# Reading a Helical Surface: A Nanobody on a Bacterial DNA Repair Protein

The target is a DNA repair protein from Gammaproteobacteria, and the binder is a nanobody, a single antibody domain that makes contact mainly through its three loops, CDR1 to CDR3. Residues are numbered sequentially along each chain shown.

Target: MFIQHLNREQQSALYHFSKQLIAADGHIDERETLLLETIVAQCSENVDLDRTFDLVELSALFSEYSEKMAFLIELVGVGYADQTLQESENNFIKHIAETIGVELPRLEELKNWVQRQMALVAEAQKLLGV

Starting design: QVQLVESGGGSVQAGGSLRLSCAASGYNPNIINTAWFRQAPGKGDERVAVIYRKLGTTNYADSVKGRFTISQDNAKNTVYLQMNSLKPEDTALYYCASKRLIGFYGPSENWGQGTQVTVSS

The predicted pose of the binder on its target:
């Protein structure tokens, strides 16, 4: 739950790039709608869902390394929503990480951490019968 | 803990209309969506409509498209199901469920007890 570490503009960027990551063909199915709504539910009430970002804006968006890490953790979580990360999604996330100045070995650490966290959540849901 | 209370059920002649309400009592942050389900005698549960709180997206079962409309009043924490052109096959127990985030465990659902809708020929 790292979205609360992001400001409103950074949350708008998270939504924008998450949408690009999952909606490559422009059609958003109900599973993808649920994923995007889950992100928005954690954002500030006045987050701008129509805002777009270019790479120059993205590269300047973060002042703290912890904000970059929070952003990438959430974006990686979107990519792993079906328990796998497709090559195109992986390449998109690598490009984002390079743009905001996060080293690729560090990105790999994040990806491994997200996978383990999602496995623990799945186990807990089975134990609770959900 | 959140409780959902349905109201607006009852008996109506075929072709009539009813409006169901799903009111959330208690504090209810981080709602993702609210859905209406129905259970007719001898049948499994059917999700008839869903509305997503922030995005406003709606989806309907094919059996009710064009006749039912889901809407929300977020200031009142209430979701509505407007049911028009009712048919006897719409007779069922109608209940709502809301999905919300609860920390690391992901989305969780709360369920209402339901309100009976009976449509006579």
């Amino acid at each position: 739950m790292f979205i609360q570490h992001l400001n409103r503009e950074q949350q708008s960027a998270l939504y924008h790039f998450s949408k690009q990551l999952i909606a490559a063909d422009g059609h958003i199915d109900e599973r993808e709608t649920l994923l995007l709504e889950t992100i928005v539910a954690q954002c500030s009430e006045n987050v701008d869902l129509d805002r777009t970002f270019d790479l120059v804006e993205l590269s300047a968006l973060f002042s703290e390394y912890s904000e970059k890490m929070a952003f990438l953790i959430e974006l990686v979580g979107v990519g792993y929503a079906d328990q796998t990360l497709q090559e195109s999604e992986n390449n998109f996330i690598k490009h984002i990480a390079e743009t905001i100045g996060v080293e690729l070995p560090r990105l790999e650490e994040l990806k491994n951490w997200v996978q383990r966290q999602m496995a623990l959540v799945a186990e807990a849901q089975k134990l609770l019968g959900v | 803990q959140v409780q959902l209370v349905e109201s607006g059920g009852g008996s109506v002649q075929a072709g009539g209309s009813l409006r169901l309400s799903c009111a959330a009592s208690g504090y209810n942050p981080n709602i993702i969506n609210t859905a209406w389900f129905r259970q007719a005698p001898g049948k499994g549960d059917e999700r008839v409509a869903v509305i997503y709180r922030k995005l406003g997206t709606t989806n309907y079962a094919d059996s009710v498209k064009g006749r039912f409309t889901i809407s929300q009043d977020n200031a009142k924490n209430t979701v509505y199901l407007q049911m028009n052109s009712l048919k006897p096959e719409d007779t069922a127990l109608y209940y709502c469920a809301s999905k919300r985030l609860i920390g690391f465990y992901g989305p969780s659902e709360n369920w209402g007890q339901g309100t009976q809708v009976t449509v006579s020929s």

The site is chemically mixed. Target helices present greasy side chains such as Leu34, Leu36 and Val40 beside the acids Glu30 and Glu37, and a nearby loop adds Glu45. A binder must cover the grease without stranding those charges. At the start, CDR2 does most of this work: Tyr52, Lys54 and Leu55 lie along the helix around Glu37, while framework Arg47 forms a salt bridge with Glu30. CDR3 adds lighter contacts through Leu101 and Phe104. All structures and binding effects described here are computed by a prediction model; none has been measured in a laboratory.

## CDR1, CDR2 and the Glu37 helix

The first variant carries Ile32→Tyr in CDR1 and Leu101→Ile in CDR3. Ile32 packs on target Glu37, and Leu101 on Thr38 and Gln42. Together the substitutions are predicted to be deleterious, and the parent sequence stays as it was. The model finds no reliable placement for the variant, so its new contacts cannot be read. Leucine and isoleucine are so alike that chemistry alone offers no clear reason.

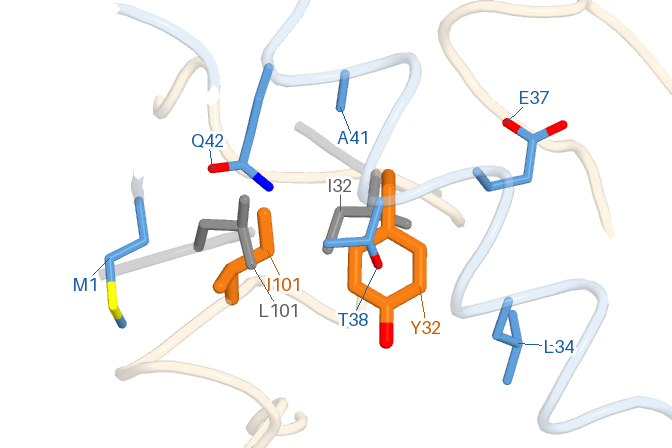
Ile32→Tyr and Leu101→Ile near target Glu37, Thr38 and Gln42, with the old side chains gray, the new ones orange and the target's residues blue. Here and below, any dashes link polar atoms that lie close in one sampled model; the discussion ignores those that don't recur across predictions.

The next variant combines Asn30→Gly in CDR1 with Asn59→Asp in CDR2. Asn30 makes only marginal contact with target Ala41, as does Asn59 with Glu30. Predicted binding is reduced, and the parent sequence is kept. The modelled pose is again uncertain. One plausible factor is that Asp59 places a negative charge near the acid Glu30.

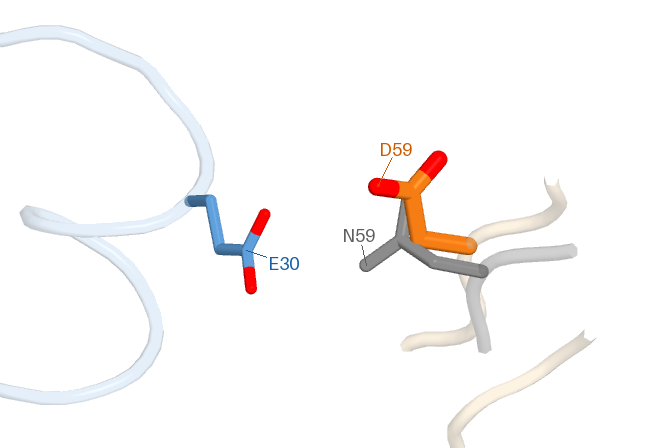
Asn59→Asp beside target Glu30.

Tyr52→His in CDR2 now comes with Phe104→Arg in CDR3. Tyr52 hydrogen-bonds to target Glu30 and packs on Thr33, Leu34 and Glu37; Phe104 packs on Gln117. The variant is less likely to bind, by the model, and is not carried forward. No dependable pose emerges. Histidine is smaller than tyrosine and lacks its hydroxyl, which may weaken this mixed contact, but the share of each substitution is unknown.

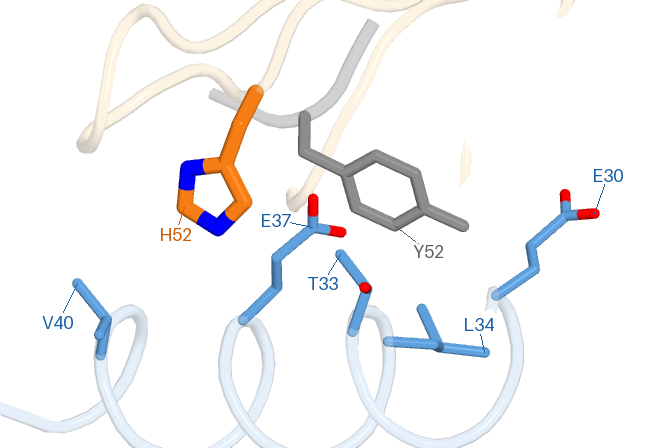
Tyr52→His near target Glu30, Thr33, Leu34 and Glu37.

Leu55→Tyr and Asn59→Ile both fall in CDR2. Leu55 packs on target Tyr15, Leu36 and Glu37 and hydrogen-bonds to Glu37 through its backbone, while Asn59 sits at the edge of Glu30. The pair is predicted to destabilize the complex, so the parent sequence is unchanged. The new contacts are unresolved. Tyrosine may be too bulky where leucine sits, and isoleucine cannot hydrogen-bond to Glu30 through its side chain.

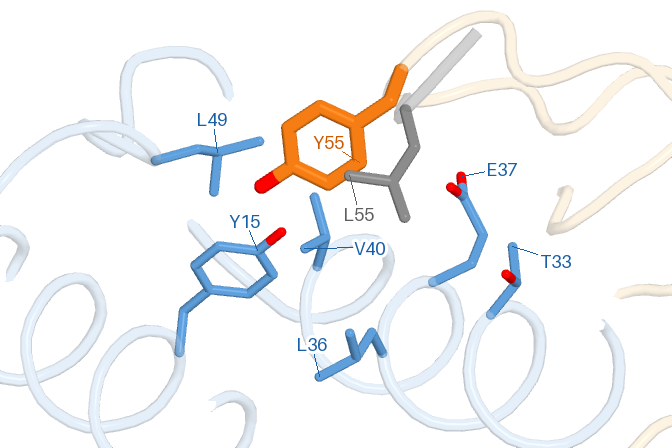
Leu55→Tyr, laid onto the earlier design's pose, near target Tyr15, Leu36 and Glu37.

## The tip of CDR2

Lys54→Arg at the tip of CDR2 is paired with Ile102→Leu in CDR3. Lys54 packs on target Val40, forms a salt bridge with Glu45 and uses its backbone to hydrogen-bond to Glu37; Ile102 has no steady target contact. Predicted binding is strongly improved, and both substitutions enter the parent sequence. Arg54 keeps the backbone bond and the Val40 contact, and its side chain now hydrogen-bonds to the backbone of Val40, Cys43, Ser44 and Glu45. Arginine's several hydrogen-bonding groups probably suit this cluster. Leu102 still lacks a steady contact, though its contribution is not isolated.

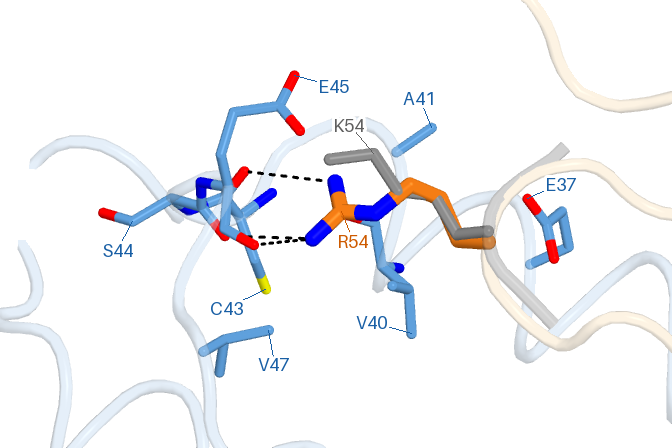
Lys54→Arg near target Val40, Cys43, Ser44 and Glu45.

From this new parent sequence, the next variant brings Arg54→Trp and Leu55→Tyr. The residues replaced are the arginine just described and the leucine on target Tyr15, Leu36 and Glu37. The model predicts a strongly deleterious effect, and neither substitution is kept. The pose is unreliable. Tryptophan has no positive charge and cannot replace arginine's set of hydrogen bonds, which may account for part of the loss.

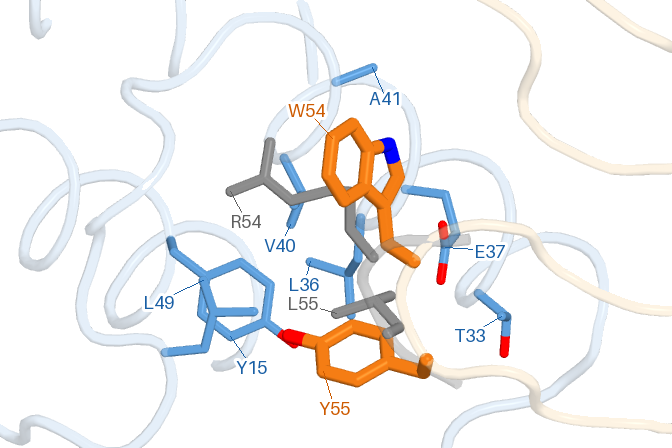
Arg54→Trp and Leu55→Tyr near target Tyr15, Leu36, Glu37 and Val40.

Leu55→Thr is then combined with Leu101→Phe. Leu55 has the contacts already given, and Leu101 packs on target Thr38. This variant is predicted to be deleterious, leaving the parent sequence in place. Here the contacts are readable: Thr55 still packs on and hydrogen-bonds to Glu37 but loses Tyr15 and Leu36, while Phe101 reaches Thr38 and Gln42. Elsewhere, Tyr52 loses its hydrogen bond to Glu30. The smaller, more polar threonine probably covers the greasy patch poorly.

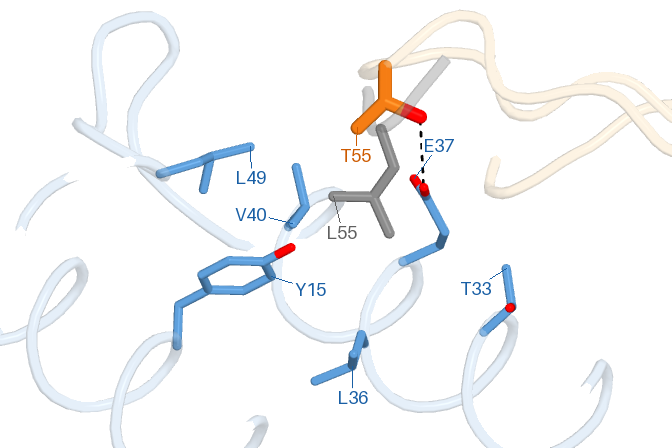
Leu55→Thr near target Tyr15, Leu36 and Glu37.

Tyr52→Ile arrives with Tyr105→Thr in CDR3. Tyr52 bonds to target Glu30 and packs along Thr33, Leu34 and Glu37; Tyr105 packs on Leu128. The complex is predicted to be strongly destabilized, and the parent sequence stands. No trustworthy contacts can be listed. Isoleucine is greasy but cannot form the side-chain hydrogen bond to Glu30, a likely handicap.

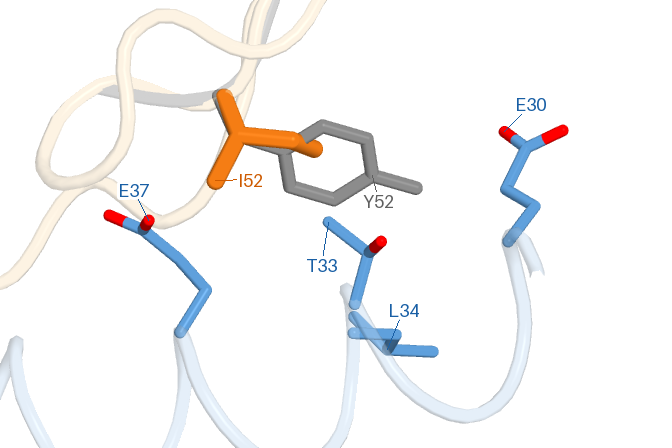
Tyr52→Ile, laid onto the earlier design's pose, near target Glu30, Thr33, Leu34 and Glu37.

## Both flanks of CDR2

Arg53→Lys and Thr57→Arg change two more CDR2 positions. Arg53 makes a backbone hydrogen bond to target Glu37 and a salt bridge with Glu45; Thr57 packs on Thr33. By the model, the variant is more likely to bind, and both substitutions join the parent sequence. Lys53 keeps the backbone bond but not the salt bridge. Arg57 packs on Ile28 and Thr33 and hydrogen-bonds to Thr33 and to the backbone of Ile28. Arginine's longer, polar side chain plausibly explains the added reach at position 57.

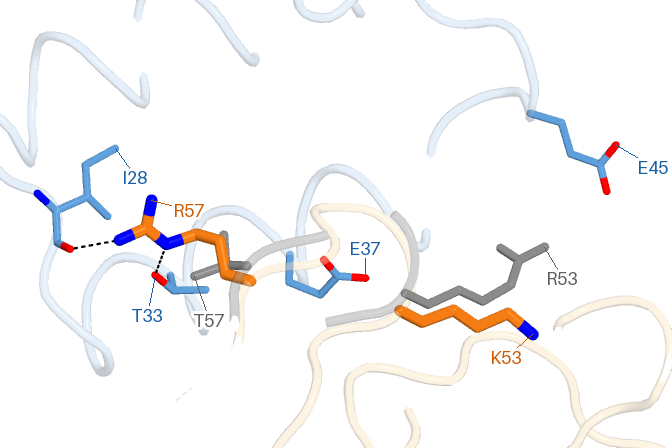
Thr57→Arg and Arg53→Lys near target Ile28, Thr33, Glu37 and Glu45.

Leu55→Tyr is next tested with Leu101→Tyr. Leu55 covers target Tyr15, Leu36 and Glu37, and Leu101 packs on Thr38 and Gln42. Predicted binding is greatly reduced, and the parent sequence remains. The placement is uncertain. Extra bulk at either position could be at fault, and the pair cannot separate them.

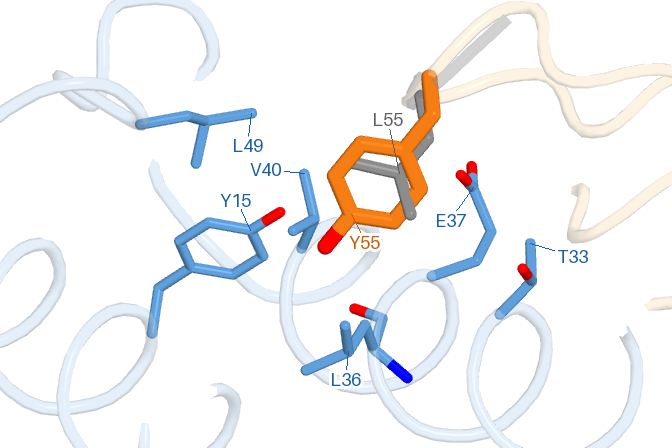
Leu55→Tyr, laid onto the earlier design's pose, near target Tyr15, Leu36 and Glu37.

Ile32→His in CDR1 accompanies Arg54→Lys in CDR2. Ile32 packs on target Glu37; Arg54 packs on Glu37 and Val40 and hydrogen-bonds to the backbone of Val40, Ser44 and Glu45. The substitutions are predicted to be strongly deleterious together, and neither is adopted. The model gives no firm pose. Lysine keeps the charge but has fewer hydrogen-bonding groups than arginine, a possible contributor.

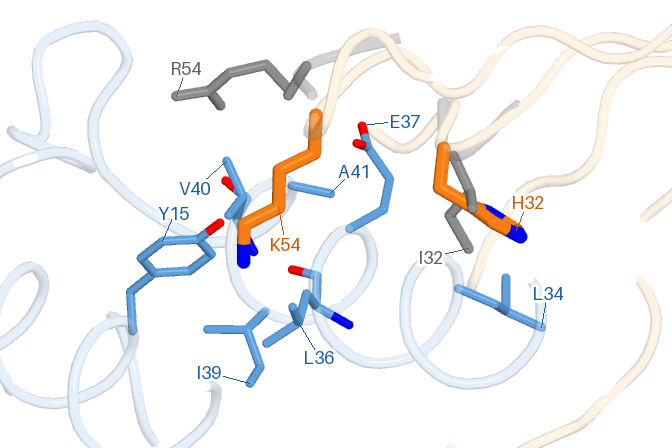
Arg54→Lys and Ile32→His, laid onto the earlier design's pose, near target Glu37 and Val40.

Now Tyr52→Val is joined by Gly106→Ile in CDR3. Tyr52 holds its place on target Glu30, Thr33, Leu34 and Glu37, whereas Gly106 only grazes Gln125. The model expects much weaker binding, so the parent sequence is retained. Its contacts remain unresolved. Like isoleucine, valine lacks both the ring and the hydroxyl of tyrosine.

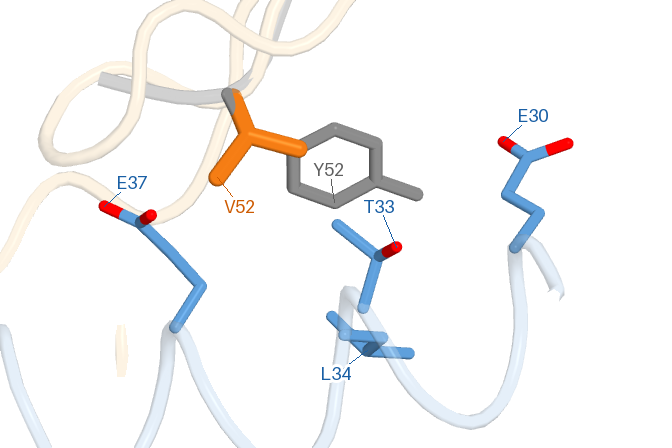
Tyr52→Val, laid onto the earlier design's pose, near target Glu30, Thr33, Leu34 and Glu37.

The following variant has Tyr52→Arg and Leu101→Tyr. The tyrosine contacts the same four target residues, and Leu101 packs on Thr38 and Gln42. Strong destabilization is predicted, with no change to the parent sequence. The pose is not dependable. A positive charge might seem suited to Glu30 and Glu37, but arginine does not supply tyrosine's aromatic surface.

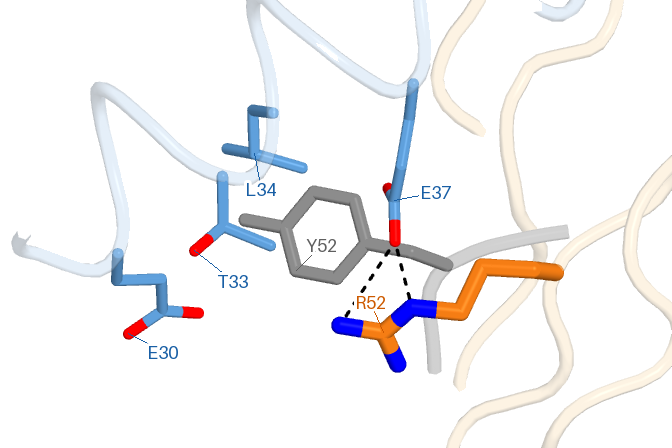
Tyr52→Arg near target Glu30, Thr33, Leu34 and Glu37.

Tyr52→Asp is paired with Leu102→Ala. Tyr52 again bridges target Glu30 and its greasy neighbors; Leu102 has no steady contact. This variant is far less likely to bind, by the model, and is set aside. No clear interface is recovered. Aspartate probably suffers from charge repulsion near Glu30 and Glu37.

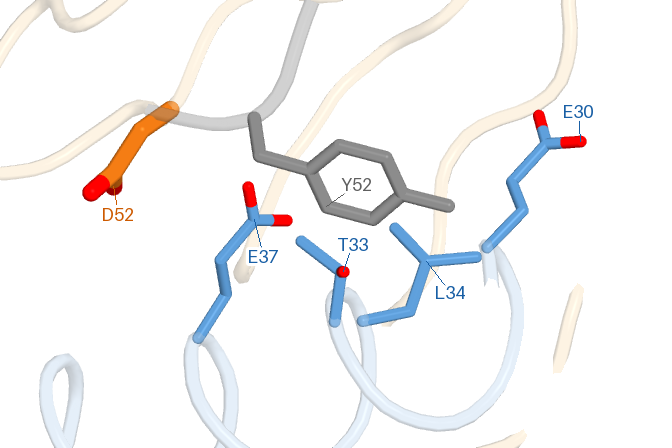
Tyr52→Asp near target Glu30, Thr33, Leu34 and Glu37.

## The far end of CDR3

Gly103→Asp and Tyr105→Met lie in CDR3. Gly103 just grazes target Met1, while Tyr105 packs on Leu128 and hydrogen-bonds to Gln125 through its backbone. The pair is predicted to be neutral, and the parent sequence is not altered. Asp103 packs on Met1; Met105 keeps Leu128 but loses the backbone bond. These small changes may offset one another.

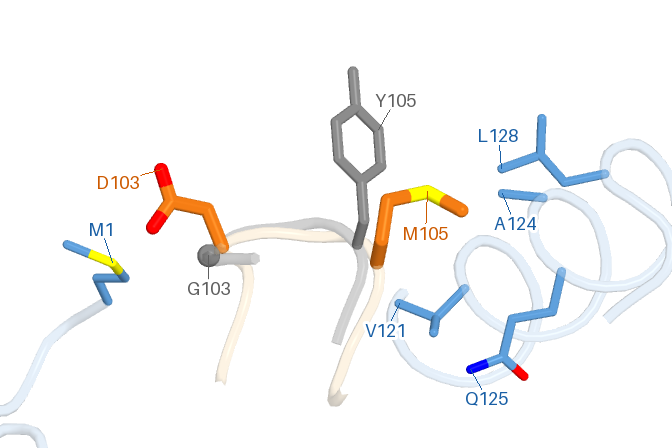
Tyr105→Met and Gly103→Asp near target Met1, Gln125 and Leu128.

Lys53→Tyr in CDR2 is tried with Tyr105→Val. Lys53 touches target Glu37 through a backbone hydrogen bond, and Tyr105 has the contacts just described. Predicted binding is essentially unchanged, and neither substitution is carried forward. Tyr53 and Val105 preserve the listed contacts, which fits a modest role for both original side chains in this pose.

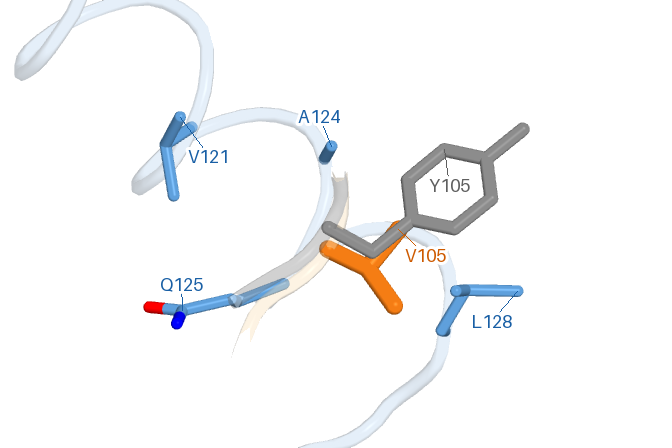
Tyr105→Val near target Gln125 and Leu128.

Gly106→Val and Pro107→Tyr are neighbors in CDR3. Both original residues only skim target Gln125. Predicted binding is greatly improved, and both substitutions join the parent sequence. Val106 packs on Val121, Ala122 and Gln125. Tyr107 packs on Leu34 and Thr38, hydrogen-bonds to Thr38 and makes a backbone bond to Gln125. Nearby, Phe104 gains Trp113 and loses Ala124, while Tyr105 leaves Leu128. Added greasy and aromatic surface is the likely benefit, though the pair does not divide the credit.

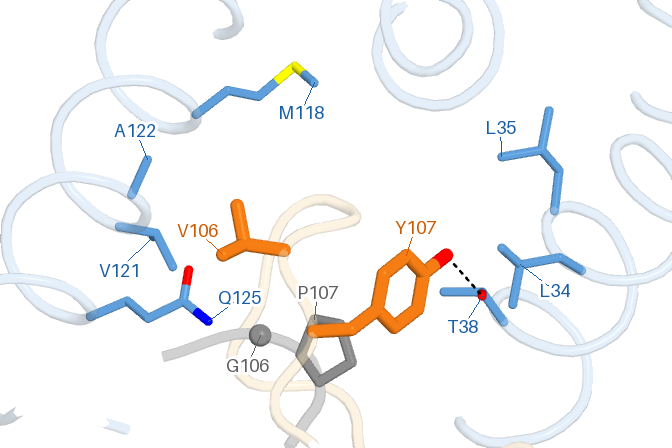
Pro107→Tyr and Gly106→Val near target Leu34, Thr38, Val121, Ala122 and Gln125.

This last parent sequence is the best design overall. It carries Arg53→Lys, Lys54→Arg, Thr57→Arg, Ile102→Leu, Gly106→Val and Pro107→Tyr, and is predicted to bind far better than the starting design, with a confidently modelled interface.

Final design: QVQLVESGGGSVQAGGSLRLSCAASGYNPNIINTAWFRQAPGKGDERVAVIYKRLGRTNYADSVKGRFTISQDNAKNTVYLQMNSLKPEDTALYYCASKRLLGFYVYSENWGQGTQVTVSS

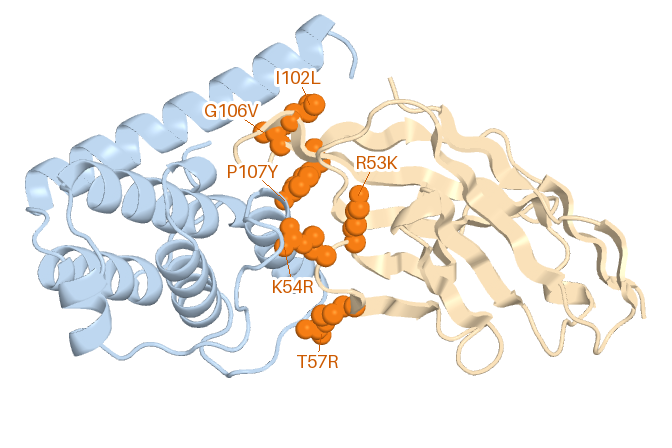
The whole final complex, with the target pale blue, the binder pale orange and the side chains that differ from the start shown as orange spheres.

## What this target wants from a binder

The predictions favor a CDR2 that satisfies acids and grease together. At position 52 they favor tyrosine, which pairs a hydrogen bond to target Glu30 with packing on Thr33 and Leu34; histidine, isoleucine, valine, arginine and aspartate all come out worse, though always beside a second substitution. Position 55 favors leucine against Tyr15 and Leu36, with tyrosine and threonine both disfavored in pairs. Position 54 favors arginine, whose side chain meets the exposed backbone from Val40 to Glu45, and arginine at 57 appears useful near Ile28 and Thr33. Position 53 seems tolerant, since its steady contact is through the backbone.

In CDR3, the predictions favor valine at 106 and tyrosine at 107, as a pair, to cover Val121, Ala122, Leu34 and Thr38. Leucine at 101 is the safer choice, although no variant tests it alone. Position 105 tolerated methionine and valine before those two arrived; in the final pose its tyrosine packs on Leu35, Val78 and Ala81, so that tolerance may no longer hold.

What to avoid, on this evidence, is added negative charge near Glu30 and Glu37, loss of the arginine at 54, and a purely greasy or purely charged replacement for Tyr52.